The binder covered a patch of β-strands and adjoining loops on a PqqD family protein of the HPr-rel-A system from Neptunomonas qingdaonensis. All structures and binding effects here were computed, and none was tested experimentally.

Target sequence: MCLINMVDDSSSVFYSSVINMSTALVSIFDDMAVVHEPECDKVRVLSKSVVTVLDYLNRGNKAEDQMLELIGKYCLSLSVHEKNQDESKAYLQHLIEQGIIKKLHDSL

Starting 75-residue minibinder: SPREEVLELARKLRMAAKIIAKEAGDSKIGKRLAERLRKAAKILEDYANGLISYEEAEEKMEELNISPPDIKPIN

Here is the predicted structure of the unmutated complex.
Amino acid sequence: MCLINMVDDSSSVFYSSVINMSTALVSIFDDMAVVHEPECDKVRVLSKSVVTVLDYLNRGNKAEDQMLELIGKYCLSLSVHEKNQDESKAYLQHLIEQGIIKKLHDSL
Amino acid sequence: SPREEVLELARKLRMAAKIIAKEAGDSKIGKRLAERLRKAAKILEDYANGLISYEEAEEKMEELNISPPDIKPIN
């Protein structure tokens, strides 16, 4: 029986960037970034760390475990030994509430 | 303090506006972006200095179509 080796599988839930980083105009200064979306003429002021995470999302949607790893590493500076993901989950929820990351359910 | 955090964000936006304006040259898009950032910094300064309310600051930011980082209410 292989049930003991069933690890957390978040493949049914994915996350994407609300911002199309392929077409956005990004200006970085210190720990901040100005992200300009020319098609909707929207400007967002974000941390540099968040922009790094969005660049990873631009390469492909991420499962929850991947999202938590990225947020922990770049936004919270968590070490590899910190397995408590509660801070990363809270930060991910914060980014979703800010409307810069969205949780994918169906194709739309 | 919340006020100091708002003023620090305003300073960063003014610095970003200077950098973008310098790099933009004659670009209309870049010059307009720099102007919008200076206006956003002014809104934050006015809010931090008690000249406008939190709600007024939010309305003015929406008119600029700018989504700044969370602005904490000042007591």
């Amino acid at each position: 029986m292989c049930l003991i080796n069933m690890v957390d599988d978040s493949s049914s839930v994915f996350y994407s960037s609300v911002i199309n980083m392929s077409t956005a105009l990004v200006s970085i200064f210190d720990d901040m970034a100005v992200v300009h979306e020319p098609e909707c003429d929207k400007v967002r002021v974000l941390s540099k760390s968040v922009v790094t995470v969005l660049d990873y999302l631009n390469r492909g949607n991420k499962a929850e475990d991947q999202m938590l790893e990225l947020i922990g590493k770049y936004c919270l500076s968590l070490s590899v030994h910190e397995k408590n993901q509660d801070e990363s989950k809270a930060y991910l929820q914060h980014l979703i509430e800010q409307g810069i990351i969205k949780k994918l359910h169906d194709s739309l | 303090s919340p006020r100091e955090e708002v003023l620090e964000l305003a300073r960063k936006l003014r610095m970003a506006a200077k950098i973008i304006a310098k790099e933009a040259g004659d670009s209309k898009i870049g010059k307009r972006l720099a102007e919008r950032l200076r206006k956003a910094a002014k809104i934050l300064e006015d809010y931090a200095n008690g000249l406008i309310s939190y709600e007024e600051a939010e309305e003015k930011m929406e008119e600029l179509n700018i989504s700044p980082p969370d602005i904490k209410p000042i007591n």

The binder's first helix lay over target Phe29, Met32 and Val45, and its second over target Val34, Val43 and Asp41. A binder loop ran alongside the target strand from Lys42 to Val45. Each variant was compared with the baseline, the best design up to that point.

## Positions 33 and 70

The first variant had phenylalanine in place of Leu33, which packed from the second helix against target Val34 and Val43, and glutamate in place of Asp70, a loop residue grazing target His94 and Gln98. The modeled complex suggested that the pair loosened binding. No reliable pose emerged. The ring may have crowded the valines, but neither change was tested alone.

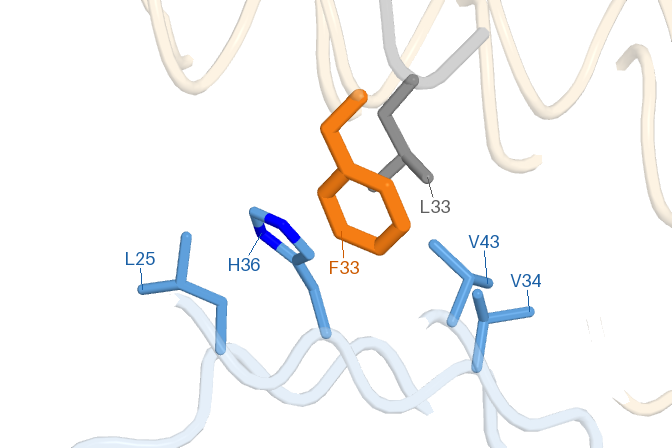
Phenylalanine in place of Leu33 near target Val34 and Val43, with the old side chain gray, the new one orange and target residues blue. Each close-up shows one of several predicted models, with close polar atoms joined by dashes; the text follows the consensus of the predictions, so the two can differ.

## Position 13

Alanine in place of Leu13 shortened a first-helix side chain that rested on target Val45. The complex was predicted to be far looser, and the binder could not be placed with confidence. A methyl group probably left too much of this nonpolar contact unfilled.

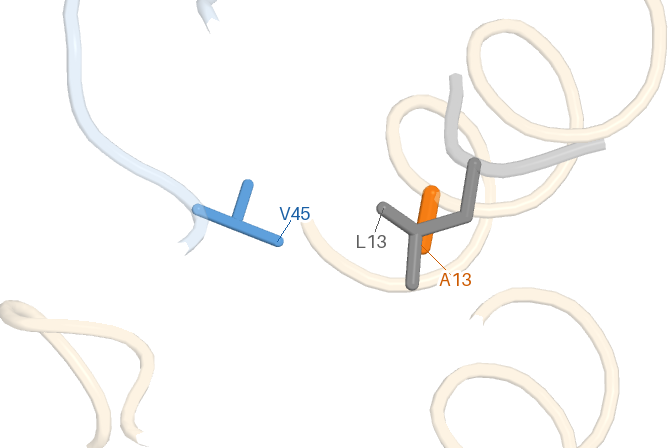
Alanine in place of Leu13, beside target Val45.

## Positions 13 and 29

Glutamate in place of Leu13, over target Val45, came with arginine in place of Ile29, a second-helix residue brushing target His36. Modeling suggested a large loss of affinity and gave no dependable arrangement. Burying a carboxylate against valine would be costly, though the arginine may also have contributed.

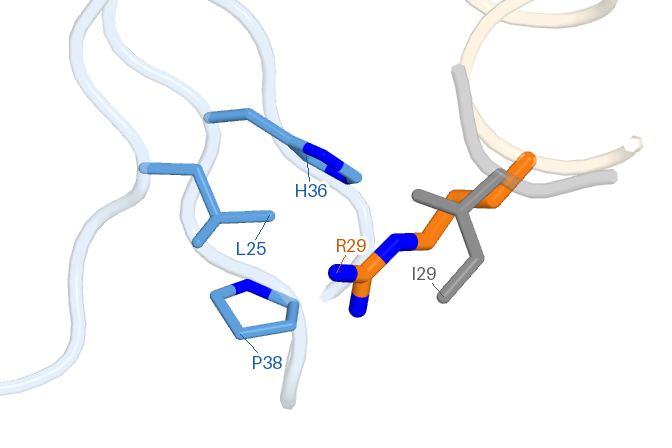
Arginine in place of Ile29, near target Leu25, His36 and Pro38.

## Positions 13 and 16

Methionine in place of Leu13, again over target Val45, accompanied tryptophan in place of Ala16, which touched target Phe29 from the same helix. Together they produced equivalent predicted binding, and neither was kept.

Trp16 hydrogen-bonded to the backbone of target Ser27 and spread across Ser27, Phe29, Met32, Ala33, Val34 and Val45. Binder Lys12 and Met15 also reached target Phe29, and binder Leu33 reached target His36. Met13, however, only skimmed the valine, so gains and losses may have canceled.

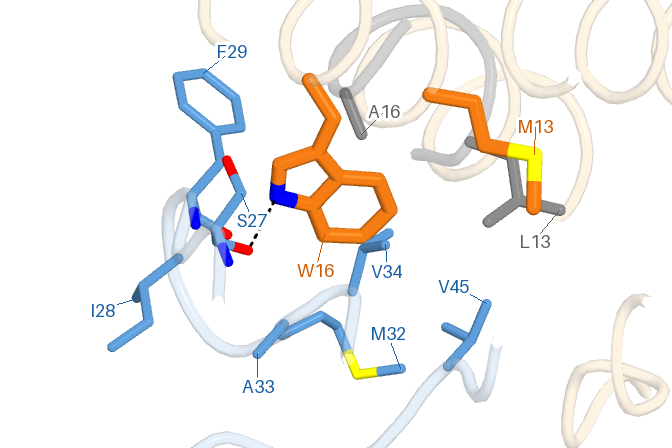
Tryptophan in place of Ala16 and methionine in place of Leu13, with target Ser27, Phe29, Met32, Val34 and Val45.

## Position 66

Valine in place of Ile66 trimmed a loop residue that leaned on target Val43. This was not expected to alter affinity, so the baseline stood. Val66 made the same contact, suggesting that either branched side chain sufficed.

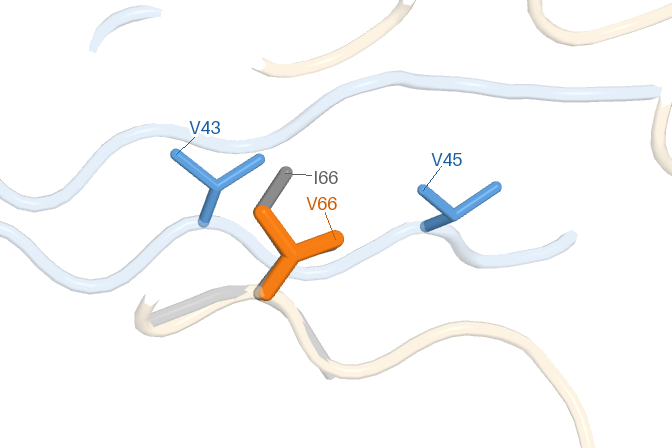
Valine in place of Ile66, beside target Val43 and Val45.

## Positions 37 and 69

Phenylalanine in place of Leu37, which met target Val34 from the second helix, was paired with glutamine in place of Pro69, a loop residue against target Val45. The models suggested much looser binding and left the docking uncertain. Either crowding by the ring or loss of proline's rigidity could have been responsible.

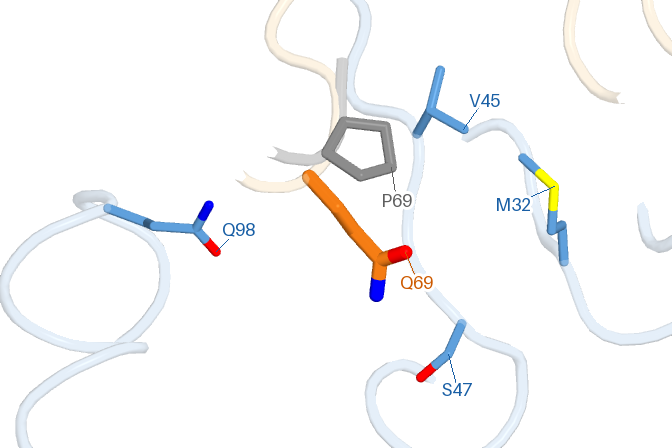
Glutamine in place of Pro69, near target Met32, Val45, Ser47 and Gln98.

## Position 33

Alanine in place of Leu33 cut back the side chain lying on target Val34 and Val43. The complex was likely looser than the baseline's, with no well-defined pose. Since the phenylalanine variant had also lost ground, I inferred that leucine's size and shape suited these valines.

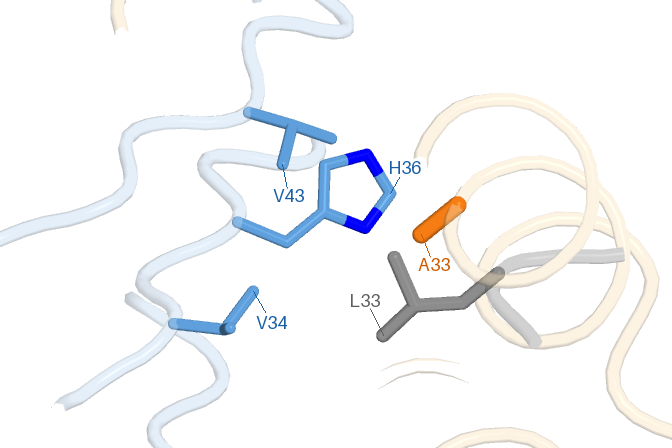
Alanine in place of Leu33, facing target Val34, His36 and Val43.

## Positions 65 and 67

This variant carried aspartate in place of Asn65 and glutamate in place of Ser67. Asn65 hydrogen-bonded to the backbone of target Cys40 and Asp41, packed against target Lys42 and paired its main chain with target Val43. Ser67 hydrogen-bonded to target Lys42, rested on target Arg44 and paired its main chain with target Val43 and Val45.

Modeling suggested that the binder lost much of its affinity, and no convincing complex formed. Aspartate lacks asparagine's side-chain hydrogen-bond donor and would bring negative charge near target Asp41, a plausible but unisolated cause.

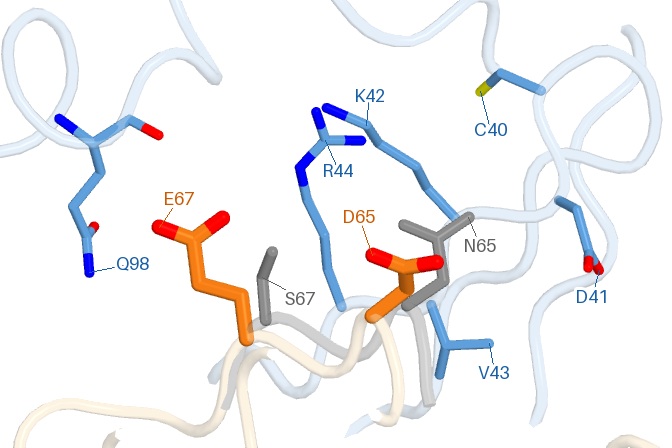
Aspartate in place of Asn65 and glutamate in place of Ser67, along target Cys40 through Arg44.

## Position 67

Aspartate in place of Ser67 was tried alone, where serine had contacted the target strand from Lys42 to Val45. It produced much the same predicted binding and was not retained. Asp67 kept the backbone pairing, packed against target Lys42 and Arg44, and formed a salt bridge with the lysine. That bridge may have merely repaid the cost of partly desolvating the charges.

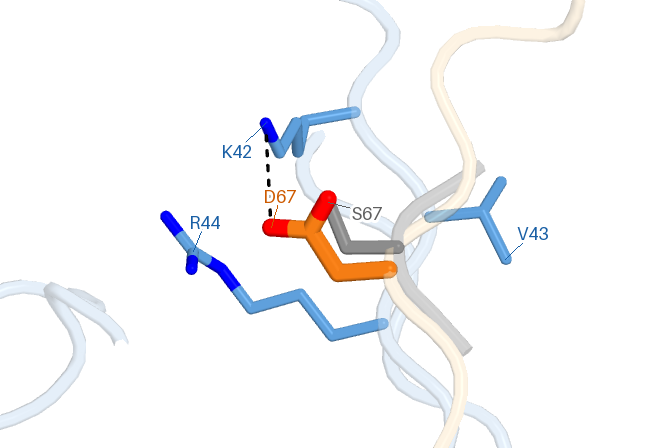
Aspartate in place of Ser67, beside target Lys42, Val43 and Arg44.

## Positions 12 and 29

Isoleucine in place of Lys12 removed a first-helix residue that formed a salt bridge with target Asp31 and lay against target Met32. With it came aspartate in place of Ile29, at the fringe of target His36. The pair was expected to reduce affinity, and the binder's position became unclear. Losing the salt bridge was one possible reason.

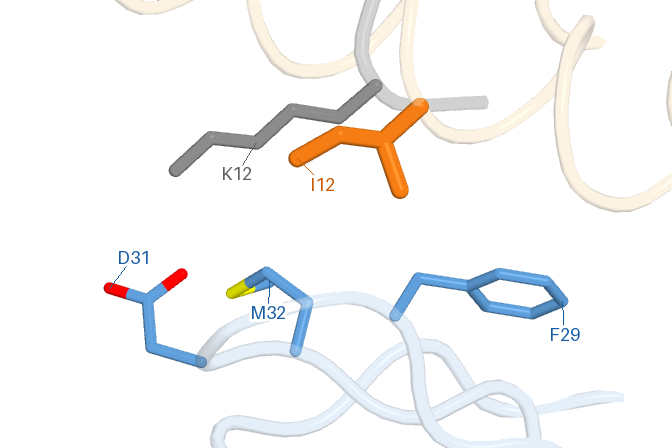
Isoleucine in place of Lys12, near target Phe29, Asp31 and Met32.

## Positions 36 and 67

Tyrosine in place of Arg36 was combined with leucine in place of Ser67, the hydrogen-bond partner of target Lys42. From the second helix, Arg36 had held target Asp41 by both a salt bridge and a bond to its backbone. The models pointed to greatly loosened binding, without a trustworthy pose. Tyrosine could not supply arginine's charge, and leucine may have fitted poorly among the target's basic residues.

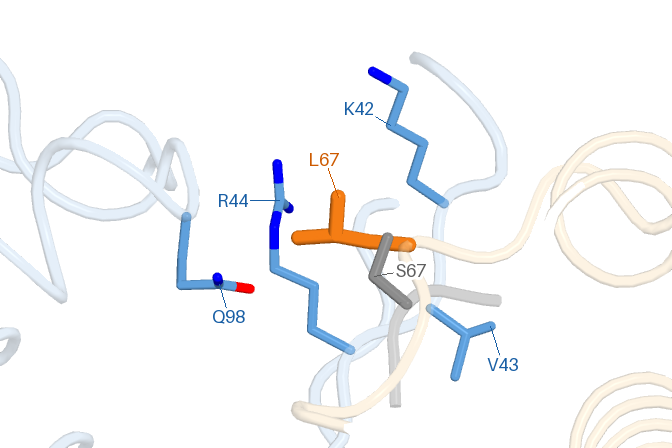
Leucine in place of Ser67, near target Lys42, Val43, Arg44 and Gln98.

## Positions 31 and 67

Arginine in place of Lys31, a second-helix residue without steady target contact, came with alanine in place of Ser67, on the target's Lys42 to Val45 strand. The complex was likely tighter, and both changes entered the baseline.

Arg31 still made no lasting contact. Ala67 kept the backbone bond to target Val43 and the packing on target Arg44, but lost the bonds to target Lys42 and Val45. Binder Pro69 left target Val45, while binder Lys12 gained target Phe29. These contacts did not explain the improvement, and neither change could be credited alone.

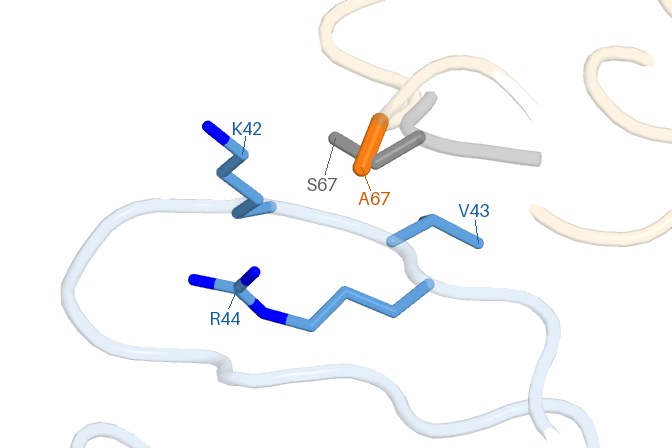
Alanine in place of Ser67, beside target Lys42, Val43 and Arg44.

## Position 60

Arginine in place of Lys60 altered a third-helix residue that had no regular contact with the target. Modeling suggested that the binder retained its affinity, and the baseline stayed. The arginine likewise stood clear of the interface and preserved the charge.

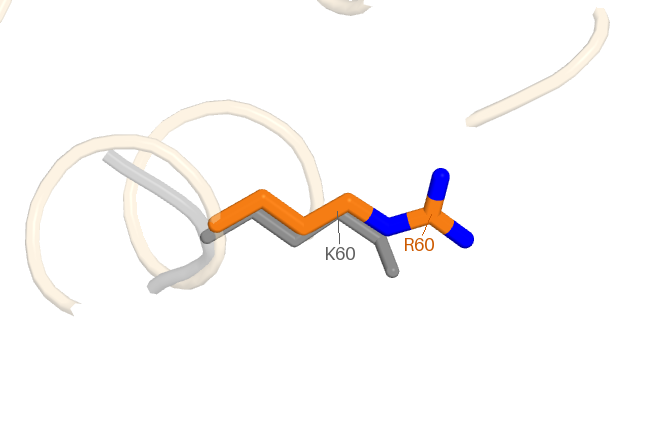
Arginine in place of Lys60, with no target residue close enough to draw.

## Positions 25 and 69

Proline in place of Gly25 and isoleucine in place of Pro69 changed loop residues that made no consistent target contact in this baseline. They produced far looser predicted binding and an unresolved pose. Lost contacts could not account for this. Glycine and proline both have unusual backbone preferences, so the loops may have been distorted.

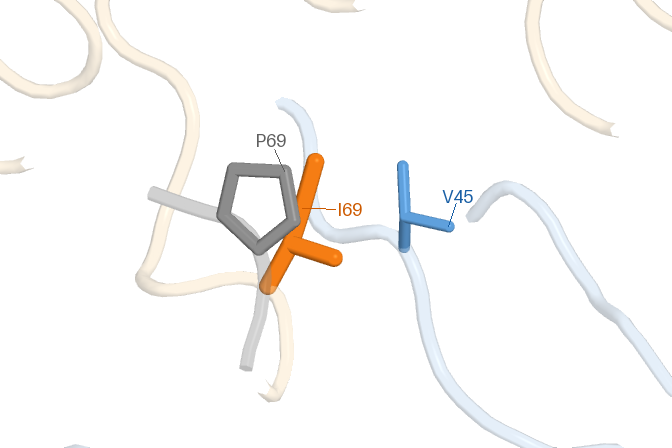
Isoleucine in place of Pro69, near target Val45.

## Position 40

Leucine in place of Ala40 enlarged a second-helix residue that had not steadily touched the target. It was predicted to boost affinity greatly and joined the baseline.

Leu40 itself only grazed target Val45. However, binder Leu13 gained target Met32 and binder Ile20 gained target Phe29, while binder Lys12 left that ring. The leucine may have filled space beside the nonpolar patch and helped seat the first helix.

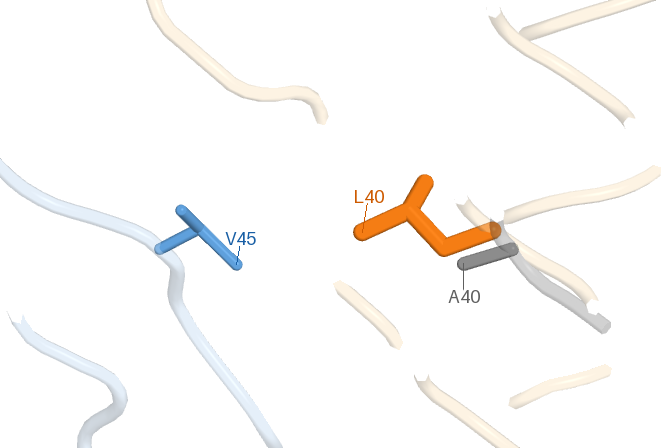
Leucine in place of Ala40, near target Val45.

## Positions 13 and 67

Serine in place of Leu13, which now packed on target Met32 and Val45, was paired with glutamate in place of Ala67, whose backbone bonded to target Val43. The modeled complex suggested looser binding.

Ser13 lost target Val45 and scarcely reached Met32. Glu67 kept its backbone bond, lay against target Lys42 and Arg44, and formed a salt bridge with the lysine. Given the earlier alanine result at position 13, lost nonpolar packing seemed the likelier cause.

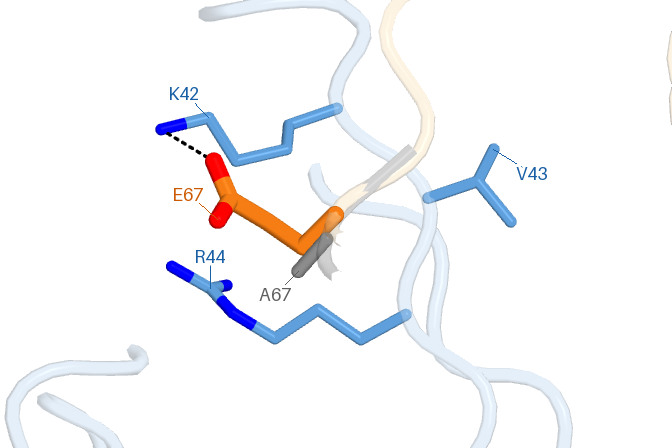
Glutamate in place of Ala67, beside target Lys42, Val43 and Arg44.

## Positions 13 and 37

Tyrosine in place of Leu13, against target Met32 and Val45, accompanied phenylalanine in place of Leu37, against target Val34. The complex was likely far looser, and no credible placement was found. The rings may have overfilled the interface, though their separate effects remained unknown.

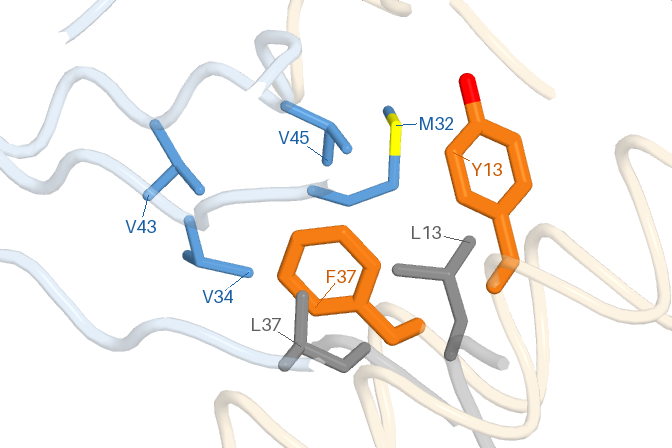
Tyrosine in place of Leu13 and phenylalanine in place of Leu37, facing target Met32, Val34, Val43 and Val45.

## What the predictions favored

The best design carried arginine in place of Lys31, leucine in place of Ala40 and alanine in place of Ser67. It had a confidently modeled interface and was predicted to bind far better than the start.

Final binder sequence: SPREEVLELARKLRMAAKIIAKEAGDSKIGRRLAERLRKLAKILEDYANGLISYEEAEEKMEELNIAPPDIKPIN

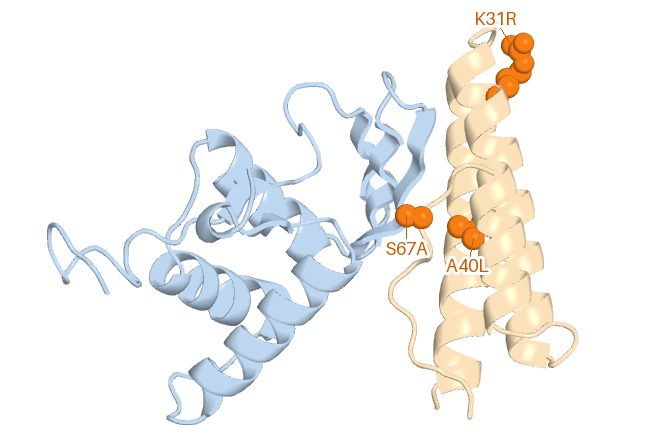
The whole final complex, with the target pale blue, the binder pale orange and side chains that differ from the start as orange spheres.

The predictions favored medium-sized aliphatic side chains over the target's nonpolar strands: Leu13 on Met32 and Val45, Leu33 on Val34 and Val43, Leu37 on Val34, and isoleucine or valine at binder position 66 on Val43. Leu40, beside this patch, gave the clearest single gain. Binder Ala16, Ile19 and Ile20 covered target Phe29.

Around that core, the favored design kept positive charges opposite target acids, with Lys12 facing Asp31 and Arg32 and Arg36 facing Asp41. Binder Asn65 and Ala67 paired with the backbone of target Val43, and binder Asp70 hydrogen-bonded to target His94. A salt bridge from position 67 to target Lys42 offered no evident advantage.

The clearest thing to avoid was shrinking Leu13 or Leu33. With less certainty, because the changes came in pairs, the predictions also disfavored polar residues at binder position 13, aromatic rings at 13, 33 or 37, and replacing Lys12, Gly25, Ile29, Arg36, Asn65 or Pro69.